# A nanobody against a DNA-binding response regulator

The nanobody covers a surface of its target, a DNA-binding response regulator, made of a glutamate-rich helix, the start of a second helix and the loops leading into them. Acidic and aromatic side chains lie close together here. All structures and binding effects below are model predictions, not experimental findings.

Target sequence: MSNQFILMVEDHYELAATVCEFLEEHGFVIDHARNLDAARNFLKTQPYHLLLLDINLPDGSGYDLCEWLRTDQGKDIPILMLTARDTLDDKLKGFTAGTDDYLVKPFDFNELVMRVKALIKRSLGEVSSSKIQIHDLILDSSTQTVTRAGQAIELPRIQFKLLKILMRNSPKVITKQEIIIELWGDEEPESDALRSHIYNLRKMVDKPFEEKLIHTISGVGLKVAFDAEAH

Starting nanobody: EVQLVESGGGLVQAGGFLRLSCELRGSSSRFYPTAWFRQAPGKEREFVAGMLGKPTYAEFVKGRFTISRDNAKSTVYLQMSSLKPEDTAIYFCARQGLVSPSLSEELFAYWGRGTQVTVSS

The predicted pose of the binder on its target:
């Protein structure tokens, strides 16, 4: 029996209590924060499988918590936003702030539990398939390990992230701009930093092996792929 | 299927007491806000007491009526004491269709058929 942990952030205590009781009936373990400060403390000290988050709280916006969680804490916990609004602009704002889904108030309990389960299942499926395999190259996000042809490959943190970006999107070509944003965000890297990391990554993952999996697509970007026809 | 079944009404003398019961039938009904309303002859239906985790009472019944819930029986109770002739009415149990912290009558989608309470002087 595995417990799935939810943090509910809602200032209306009686609504939160009813939601918590309902979700507990469905096998979830729920903590309740009445404001953003309490929510940050919970998120710093305990792991959660889902954040159920009201937009309007007494000490600020739920969007600020989303941004804090994604950027300052680097956590990828699914977020289900509770909102009184159901416009396209509100949906786009939510997704830009890093939310995964939203639920309009007033809401149905069946819809609540369906969305909660779907988000957690997708997140657990991502963890369960935390291994990405392209040909004989295996990346395991849960153990932070890489193997090629059965051989363990030690990579610095940046090169591990670079490889993961490419493998997660395989066989899709990812532009250098997209890679720079993913690796460094809004910080400008040294002018040849990405080129240096690509070189070192190839040196460890491709050069010792017969099949080359990391490909430069001139004028476009990079991909990881195995193309048997290209041989 | 959602269904609300009231019971416990009847004739009682002023100063007396009654306990009304509302059986909440249907999957998950016990989690939705539930309330008691009443309607006296020739009058508009009015809120009596409601429950969203915590009880809320109309001013005219404060201190005399108590709303409670038995989750094992999926039943909501209205314990009425110090009854007055003006409490004479049909009492309805109602449940919200969507979850809202407001207990406004328009948010209640499911209604029982009602139970008569008559308070004689």
């Amino acid at each position: 029996m595995s417990n799935q942990f939810i943090l509910m952030v809602e200032d209306h205590y009686e609504l939160a209590a009813t939601v918590c009781e309902f979700l507990e009936e469905h096998g979830f373990v729920i903590d309740h924060a009445r404001n953003l400060d309490a929510a940050r403390n919970f998120l710093k000290t305990q792991p959660y499988h889902l954040l159920l988050l009201d937009i309007n709280l007494p000490d600020g916006s739920g969007y600020d918590l989303c941004e804090w969680l994604r950027t300052d804490q680097g956590k990828d916990i699914p977020i289900l936003m509770l909102t009184a609004r159901d416009t396209l602009d509100d949906k786009l704002k939510g997704f830009t702030a890093g939310t995964d889904d939203y639920l309009v108030k007033p809401f149905d309990f069946n819809e609540l539990v369906m969305r909660v389960k779907a988000l957690i299942k997708r997140s657990l499926g991502e963890v369960s398939s935390s291994k990405i395999q392209i040909h004989d190259l295996i990346l395991d996000s849960s153990t932070q390990t890489v193997t090629r042809a059965g051989q363990a490959i030690e990579l610095p943190r940046i090169q591990f992230k670079l490889l993961k970006i490419l493998m997660r999107n395989s066989p899709k070509v990812i532009t250098k701009q997209e890679i720079i944003i993913e690796l460094w965000g809004d910080e400008e890297p040294e002018s040849d930093a990405l080129r240096s990391h690509i070189y070192n990554l190839r040196k460890m993952v491709d050069k010792p092996f017969e099949e080359k999996l990391i490909h430069t697509i001139s004028g476009v970007g990079l991909k990881v792929a195995f193309d048997a026809e290209a041989h | 299927e959602v269904q609300l079944v009231e019971s416990g009404g009847g004739l009682v003398q002023a100063g007396g007491f009654l306990r009304l019961s509302c059986e909440l039938r249907g999957s998950s009904s016990r989690f939705y806000p539930t309330a008691w309303f009443r309607q006296a002859p020739g009058k508009e239906r009015e809120f009596v007491a409601g429950m969203l985790g915590k009880p809320t009472y109309a001013e005219f019944v404060k201190g005399r009526f108590t709303i409670s819930r038995d989750n094992a029986k999926s039943t909501v109770y209205l314990q009425m004491s110090s009854l007055k002739p003006e409490d004479t009415a049909i009492y309805f149990c109602a449940r919200q269709g969507l979850v809202s912290p407001s207990l406004s009558e328009e948010l209640f989608a499911y209604w029982g058929r009602g139970t008569q309470v008559t308070v004689s002087s």

Residues are numbered sequentially along each chain, without an antibody numbering scheme. At the start, the nanobody's CDR1 reaches target Glu21, Phe22, Glu25, Asp108 and Phe109. CDR2 rests on target Glu14 and Thr18, while CDR3 meets His12 and the stretch from Pro106 to Phe109. Every mutation is in the nanobody, and each variant is compared with the parent sequence, meaning the best design up to that point.

## CDR3 between helix and loop

With phenylalanine in place of Val99 in CDR3, the nanobody is predicted to bind better. Valine packs against target Phe107 and Phe109 and makes a backbone-to-backbone hydrogen bond with Phe107. Phenylalanine keeps all of this and also reaches target Leu15 and Thr18, while the binder's Phe31 gains contact with Thr18. The larger ring probably fills nonpolar space that valine leaves open. This variant becomes the parent sequence.

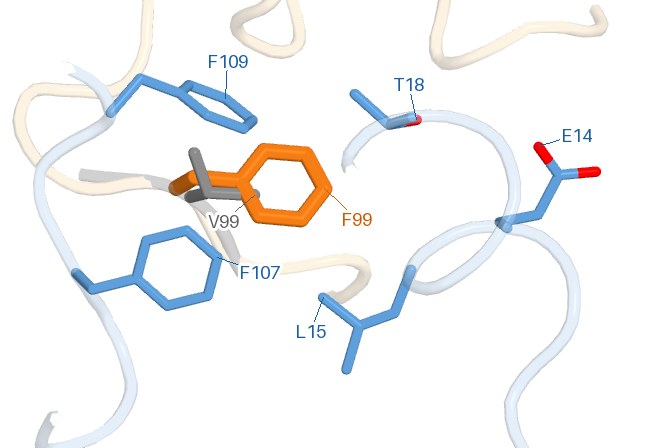
Phenylalanine in place of Val99 near target Leu15, Thr18, Phe107 and Phe109, with the old side chain gray, the new one orange and target residues blue. Dashes in these pictures mark polar contacts in a single prediction; some don't hold up in repeat predictions, and the text doesn't count them.

## The CDR loops along the acidic helix

Asparagine in place of Ser28, isoleucine in place of Leu52 and lysine in place of Gly53 are together computed to be favorable. In CDR1, Ser28 only grazes target Phe22, whereas Asn28 hydrogen-bonds to target Asn110. In CDR2, Ile52 rests on target Glu14 as leucine does. Gly53 hardly meets the target, but Lys53 lies along Glu14 and Ala17 and forms a salt bridge with Glu21. The backbones of Lys53 and Lys54 both gain hydrogen bonds to Glu14, and Lys54 picks up target Tyr13. A positive charge suits this acidic helix, although no single mutation can be credited. All three carry forward.

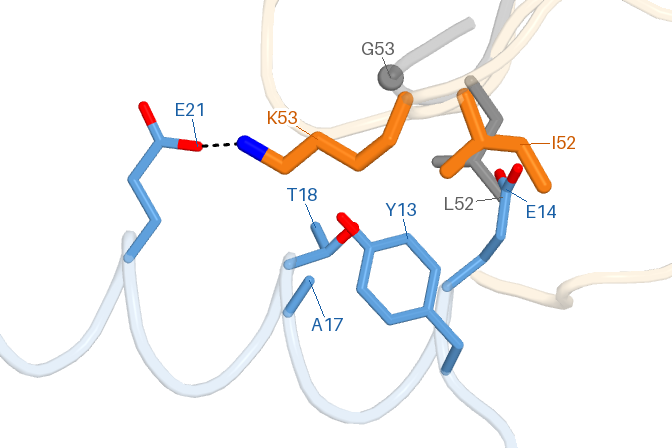
Lysine in place of Gly53 and isoleucine in place of Leu52, with target Glu14, Ala17, Thr18 and Glu21.

Serine in place of Phe31 is predicted to be severely damaging. The parent's CDR1 ring lies against target Thr18, Glu21, Phe22, Glu25 and Phe109, spanning both helices. The variant has no reliable bound arrangement, plausibly because a small polar side chain cannot cover that surface.

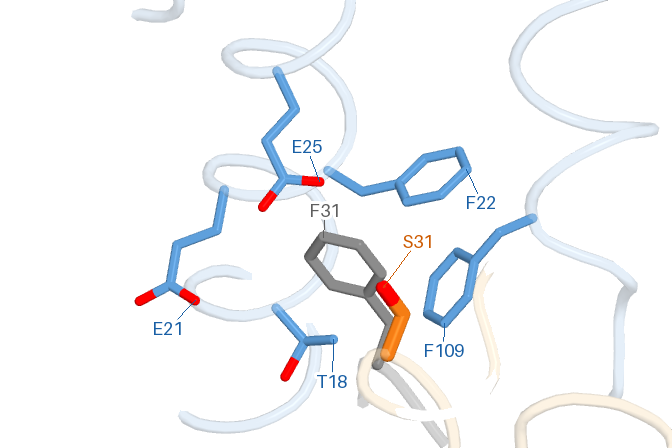
Serine in place of Phe31, with target Thr18, Glu21, Phe22, Glu25 and Phe109.

A variant with isoleucine in place of Phe31 is expected to be a much weaker binder, and its placement is also uncertain. Isoleucine is hydrophobic but branched and shorter, which suggests that the site needs the reach and flat face of a ring. Phe31 stays.

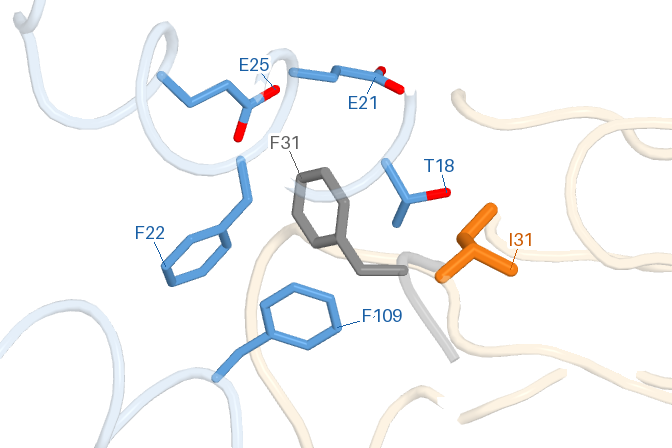
Isoleucine in place of Phe31, overlaid on the parent's pose beside target Thr18, Glu21, Phe22 and Phe109.

Combining tyrosine in place of Asn28, serine in place of Phe31, lysine in place of Ile52 and glycine in place of Lys53 is far inferior by the score. No dependable complex emerges. The variant removes the side chains that bond to target Asn110 and Glu21, but Ser31 alone already produces a large loss, so little can be learned about the other mutations.

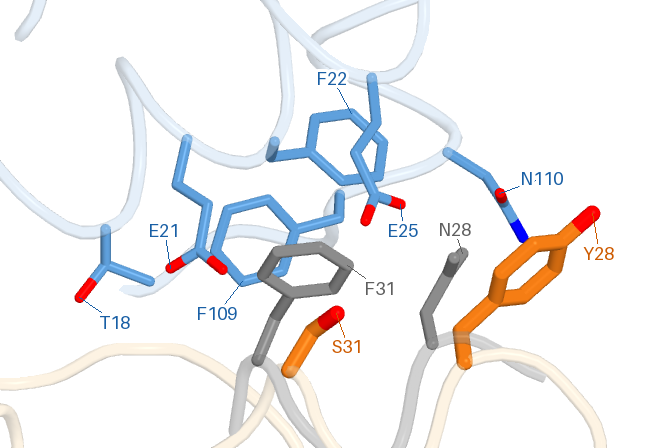
Serine in place of Phe31 and tyrosine in place of Asn28, overlaid on the parent's pose near target Phe22, Phe109 and Asn110.

With proline in place of Tyr32, arginine in place of Lys53, histidine in place of Phe99 and arginine in place of Pro101, the nanobody is predicted to bind far worse. In the parent, Tyr32 packs on target Phe109 and hydrogen-bonds to Asp108 and the Phe109 backbone. Proline cannot reproduce those bonds, and histidine brings polarity to the nonpolar site of Phe99. Either could matter, but the binding mode is unresolved and the parent is kept.

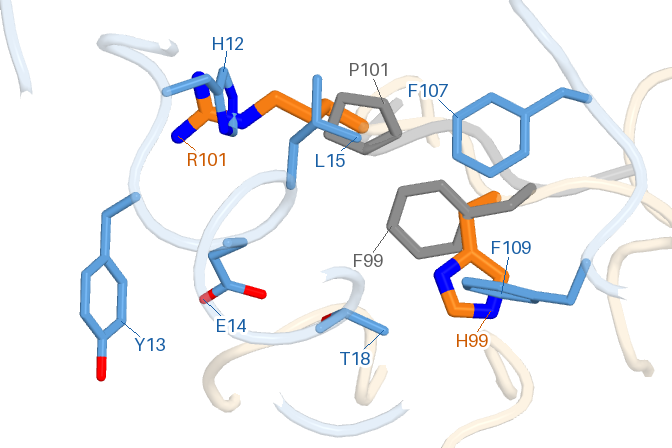
Histidine in place of Phe99 and arginine in place of Pro101, overlaid on the parent's pose near target His12, Leu15, Phe107 and Phe109.

## The edges of the interface

Isoleucine in place of Lys54 is predicted to be tolerated, with essentially no change. It keeps the contact with target Tyr13 and the backbone hydrogen bond to Glu14, and adds packing on Glu14, while neighboring Lys53 loses its own backbone bond. The charge at position 54 appears dispensable, but with no clear gain the parent retains lysine.

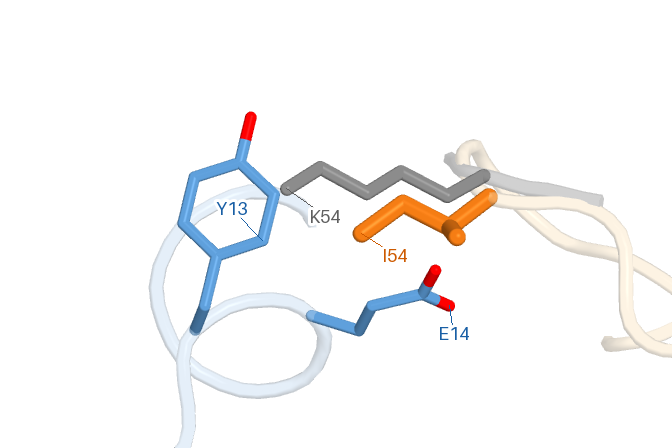
Isoleucine in place of Lys54, with target Tyr13 and Glu14.

Lysine in place of Arg30, glycine in place of Pro55, lysine in place of Leu98 and leucine in place of Pro101 yield what is expected to be a stronger binder. Lys30 preserves the salt bridge to target Glu25, and position 55 has no stable target contact either way. Lys98 still lies on target Pro106 and Phe107 but gives up leucine's contact with Asp108, and Lys54 loses Tyr13. Where Pro101 meets only target His12, Leu101 also covers Glu14 and Leu15. That wider packing is a plausible source of the gain, though it is not tested alone. All four mutations enter the parent sequence.

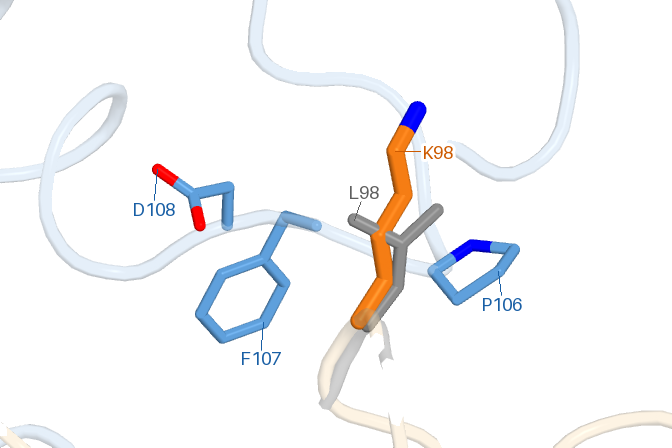
Lysine in place of Leu98, with target Pro106, Phe107 and Asp108.

The combination of threonine in place of Asn28, glycine in place of Lys98 and valine in place of Phe99 is computed to be highly unfavorable. It cannot be placed on the target with confidence. Glycine has no side chain to lay on target Pro106 and Phe107, valine reverses the earlier gain at position 99, and threonine may not reach Asn110. Their separate effects are unknown, and none is kept.

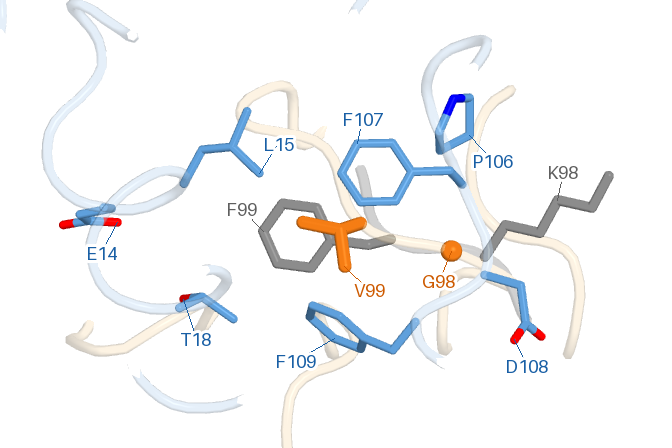
Valine in place of Phe99 and glycine in place of Lys98, with target Leu15, Thr18, Pro106, Phe107 and Phe109.

Restoring arginine in place of Lys30 leaves predicted binding about the same. Both form a salt bridge with target Glu25, so either positive side chain seems to serve. The parent keeps Lys30.

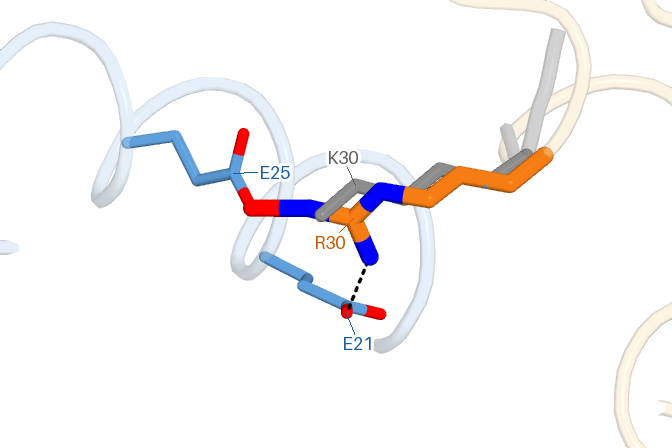
Arginine in place of Lys30, with target Glu21 and Glu25.

## Around target Asp108 and Phe109

Serine in place of Asn28, tyrosine in place of Lys30, histidine in place of Tyr32 and valine in place of Ile52 are jointly predicted to be very damaging. No trustworthy pose is found. Tyr30 cannot form a salt bridge with target Glu25, and the shorter Ser28 and His32 may fall short of their partners at Asn110, Asp108 and Phe109. The cause cannot be narrowed to one mutation.

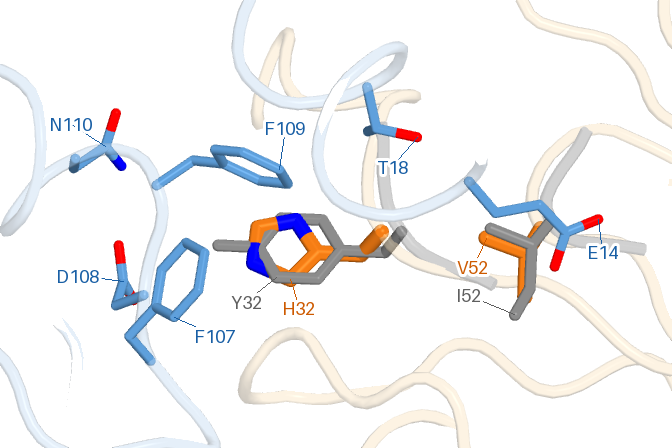
Histidine in place of Tyr32 and valine in place of Ile52, with target Glu14, Thr18, Asp108 and Phe109.

A variant carrying isoleucine in place of Phe31, asparagine in place of Lys53, leucine in place of Phe99 and glycine in place of Ser100 is predicted to bind much worse. Its position on the target is uncertain. Ser100 only brushes target Pro106, but the other mutations remove two rings that pack on target Phe109 and the charge paired with Glu21. Ile31, highly unfavorable by itself, could be explanation enough.

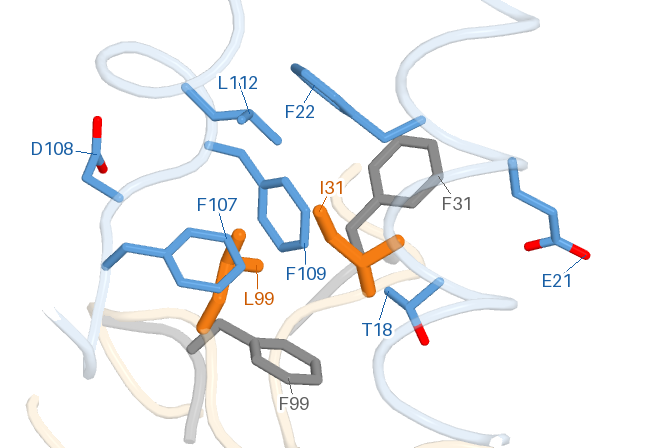
Leucine in place of Phe99 and isoleucine in place of Phe31, overlaid on the parent's pose near target Thr18, Phe22, Phe107 and Phe109.

Glycine in place of Tyr32 is far inferior by the score and gives no well-defined complex. It removes both the ring that rests on target Phe109 and the hydroxyl available for hydrogen bonding, so this variant cannot distinguish their roles.

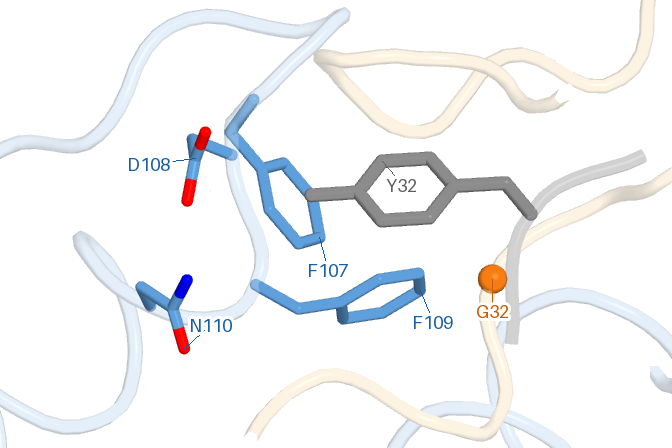
Glycine in place of Tyr32, with target Phe107, Asp108, Phe109 and Asn110.

With serine in place of Asn28, tyrosine in place of Phe31, proline in place of Gly97 and alanine in place of Phe99, a much weaker binder is expected. Again the binding mode is unclear. Alanine cannot fill the space between target Leu15 and Phe109, and proline may distort CDR3 where glycine just skims target Asp108. Whether Tyr31 alone would be tolerated remains open.

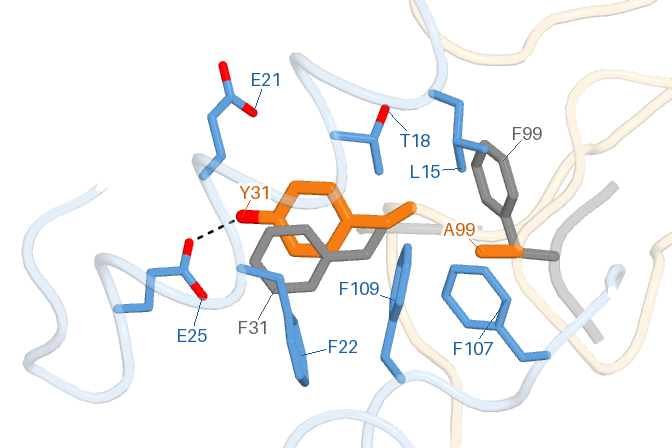
Tyrosine in place of Phe31 and alanine in place of Phe99, with target Leu15, Thr18, Phe22, Phe107 and Phe109.

Tryptophan in place of Tyr32 is computed to be strongly unfavorable. The larger ring still packs on target Phe109, but the hydrogen bonds to Asp108 and the Phe109 backbone disappear, as does the bond from the binder's Asn28 to target Asn110. Aromatic bulk apparently cannot replace those polar contacts.

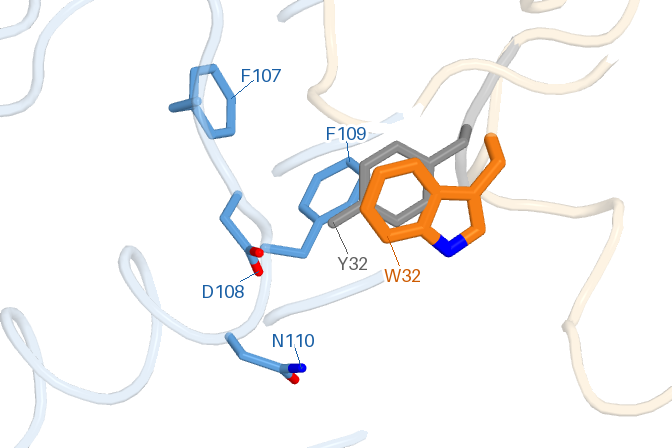
Tryptophan in place of Tyr32, with target Phe107, Asp108, Phe109 and Asn110.

For phenylalanine in place of Tyr32, the prediction is much worse binding. Packing on target Phe109 survives, and the binder's Ser100 settles against target Pro106, but the same hydrogen bonds are lost as with tryptophan. Since phenylalanine differs from tyrosine only by the hydroxyl, that group appears to anchor this part of CDR1. Tyr32 stays.

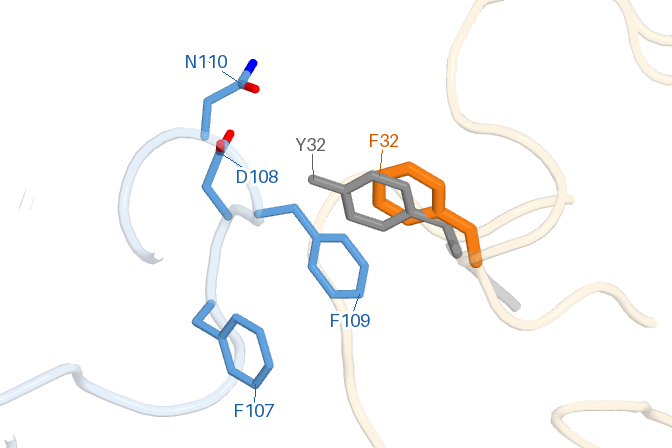
Phenylalanine in place of Tyr32, with target Phe107, Asp108, Phe109 and Asn110.

## What the target wants from a binder

The best design carries Asn28, Lys30, Ile52, Lys53, Gly55, Lys98, Phe99 and Leu101. It is predicted to bind far better than the starting nanobody, with a confidently modelled interface.

Final nanobody: EVQLVESGGGLVQAGGFLRLSCELRGSNSKFYPTAWFRQAPGKEREFVAGMIKKGTYAEFVKGRFTISRDNAKSTVYLQMSSLKPEDTAIYFCARQGKFSLSLSEELFAYWGRGTQVTVSS

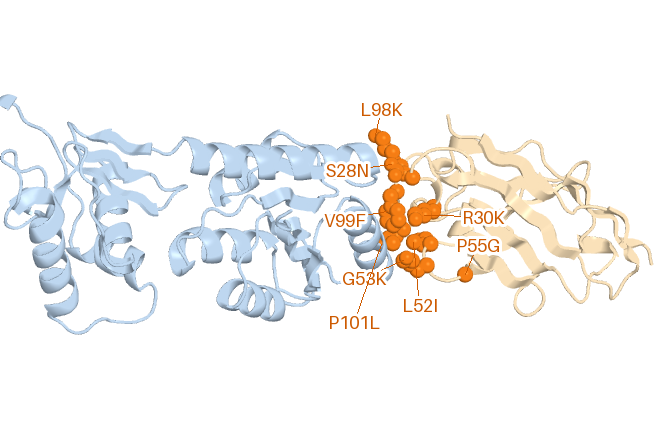
The final complex, with the target pale blue, the nanobody pale orange and side chains that differ from the start as orange spheres.

The predictions favor three aromatic binder residues around target Phe109: phenylalanine at 31 against the helices, phenylalanine at 99 reaching Leu15 and Thr18, and tyrosine at 32 bonding to Asp108 and the Phe109 backbone.

Around this core, they favor positive side chains facing the target's glutamates, with lysine or arginine at 30 for Glu25 and lysine at 53 for Glu21. Asparagine at 28 for target Asn110 and leucine at 101 over His12, Glu14 and Leu15 also fit, though the gains involving positions 28, 53 and 101 come only from combined mutations. Position 54 accepts either lysine or isoleucine.

The predictions argue against trading the ring at 31 or 99 for a smaller side chain, and against replacing Tyr32, even with another aromatic residue.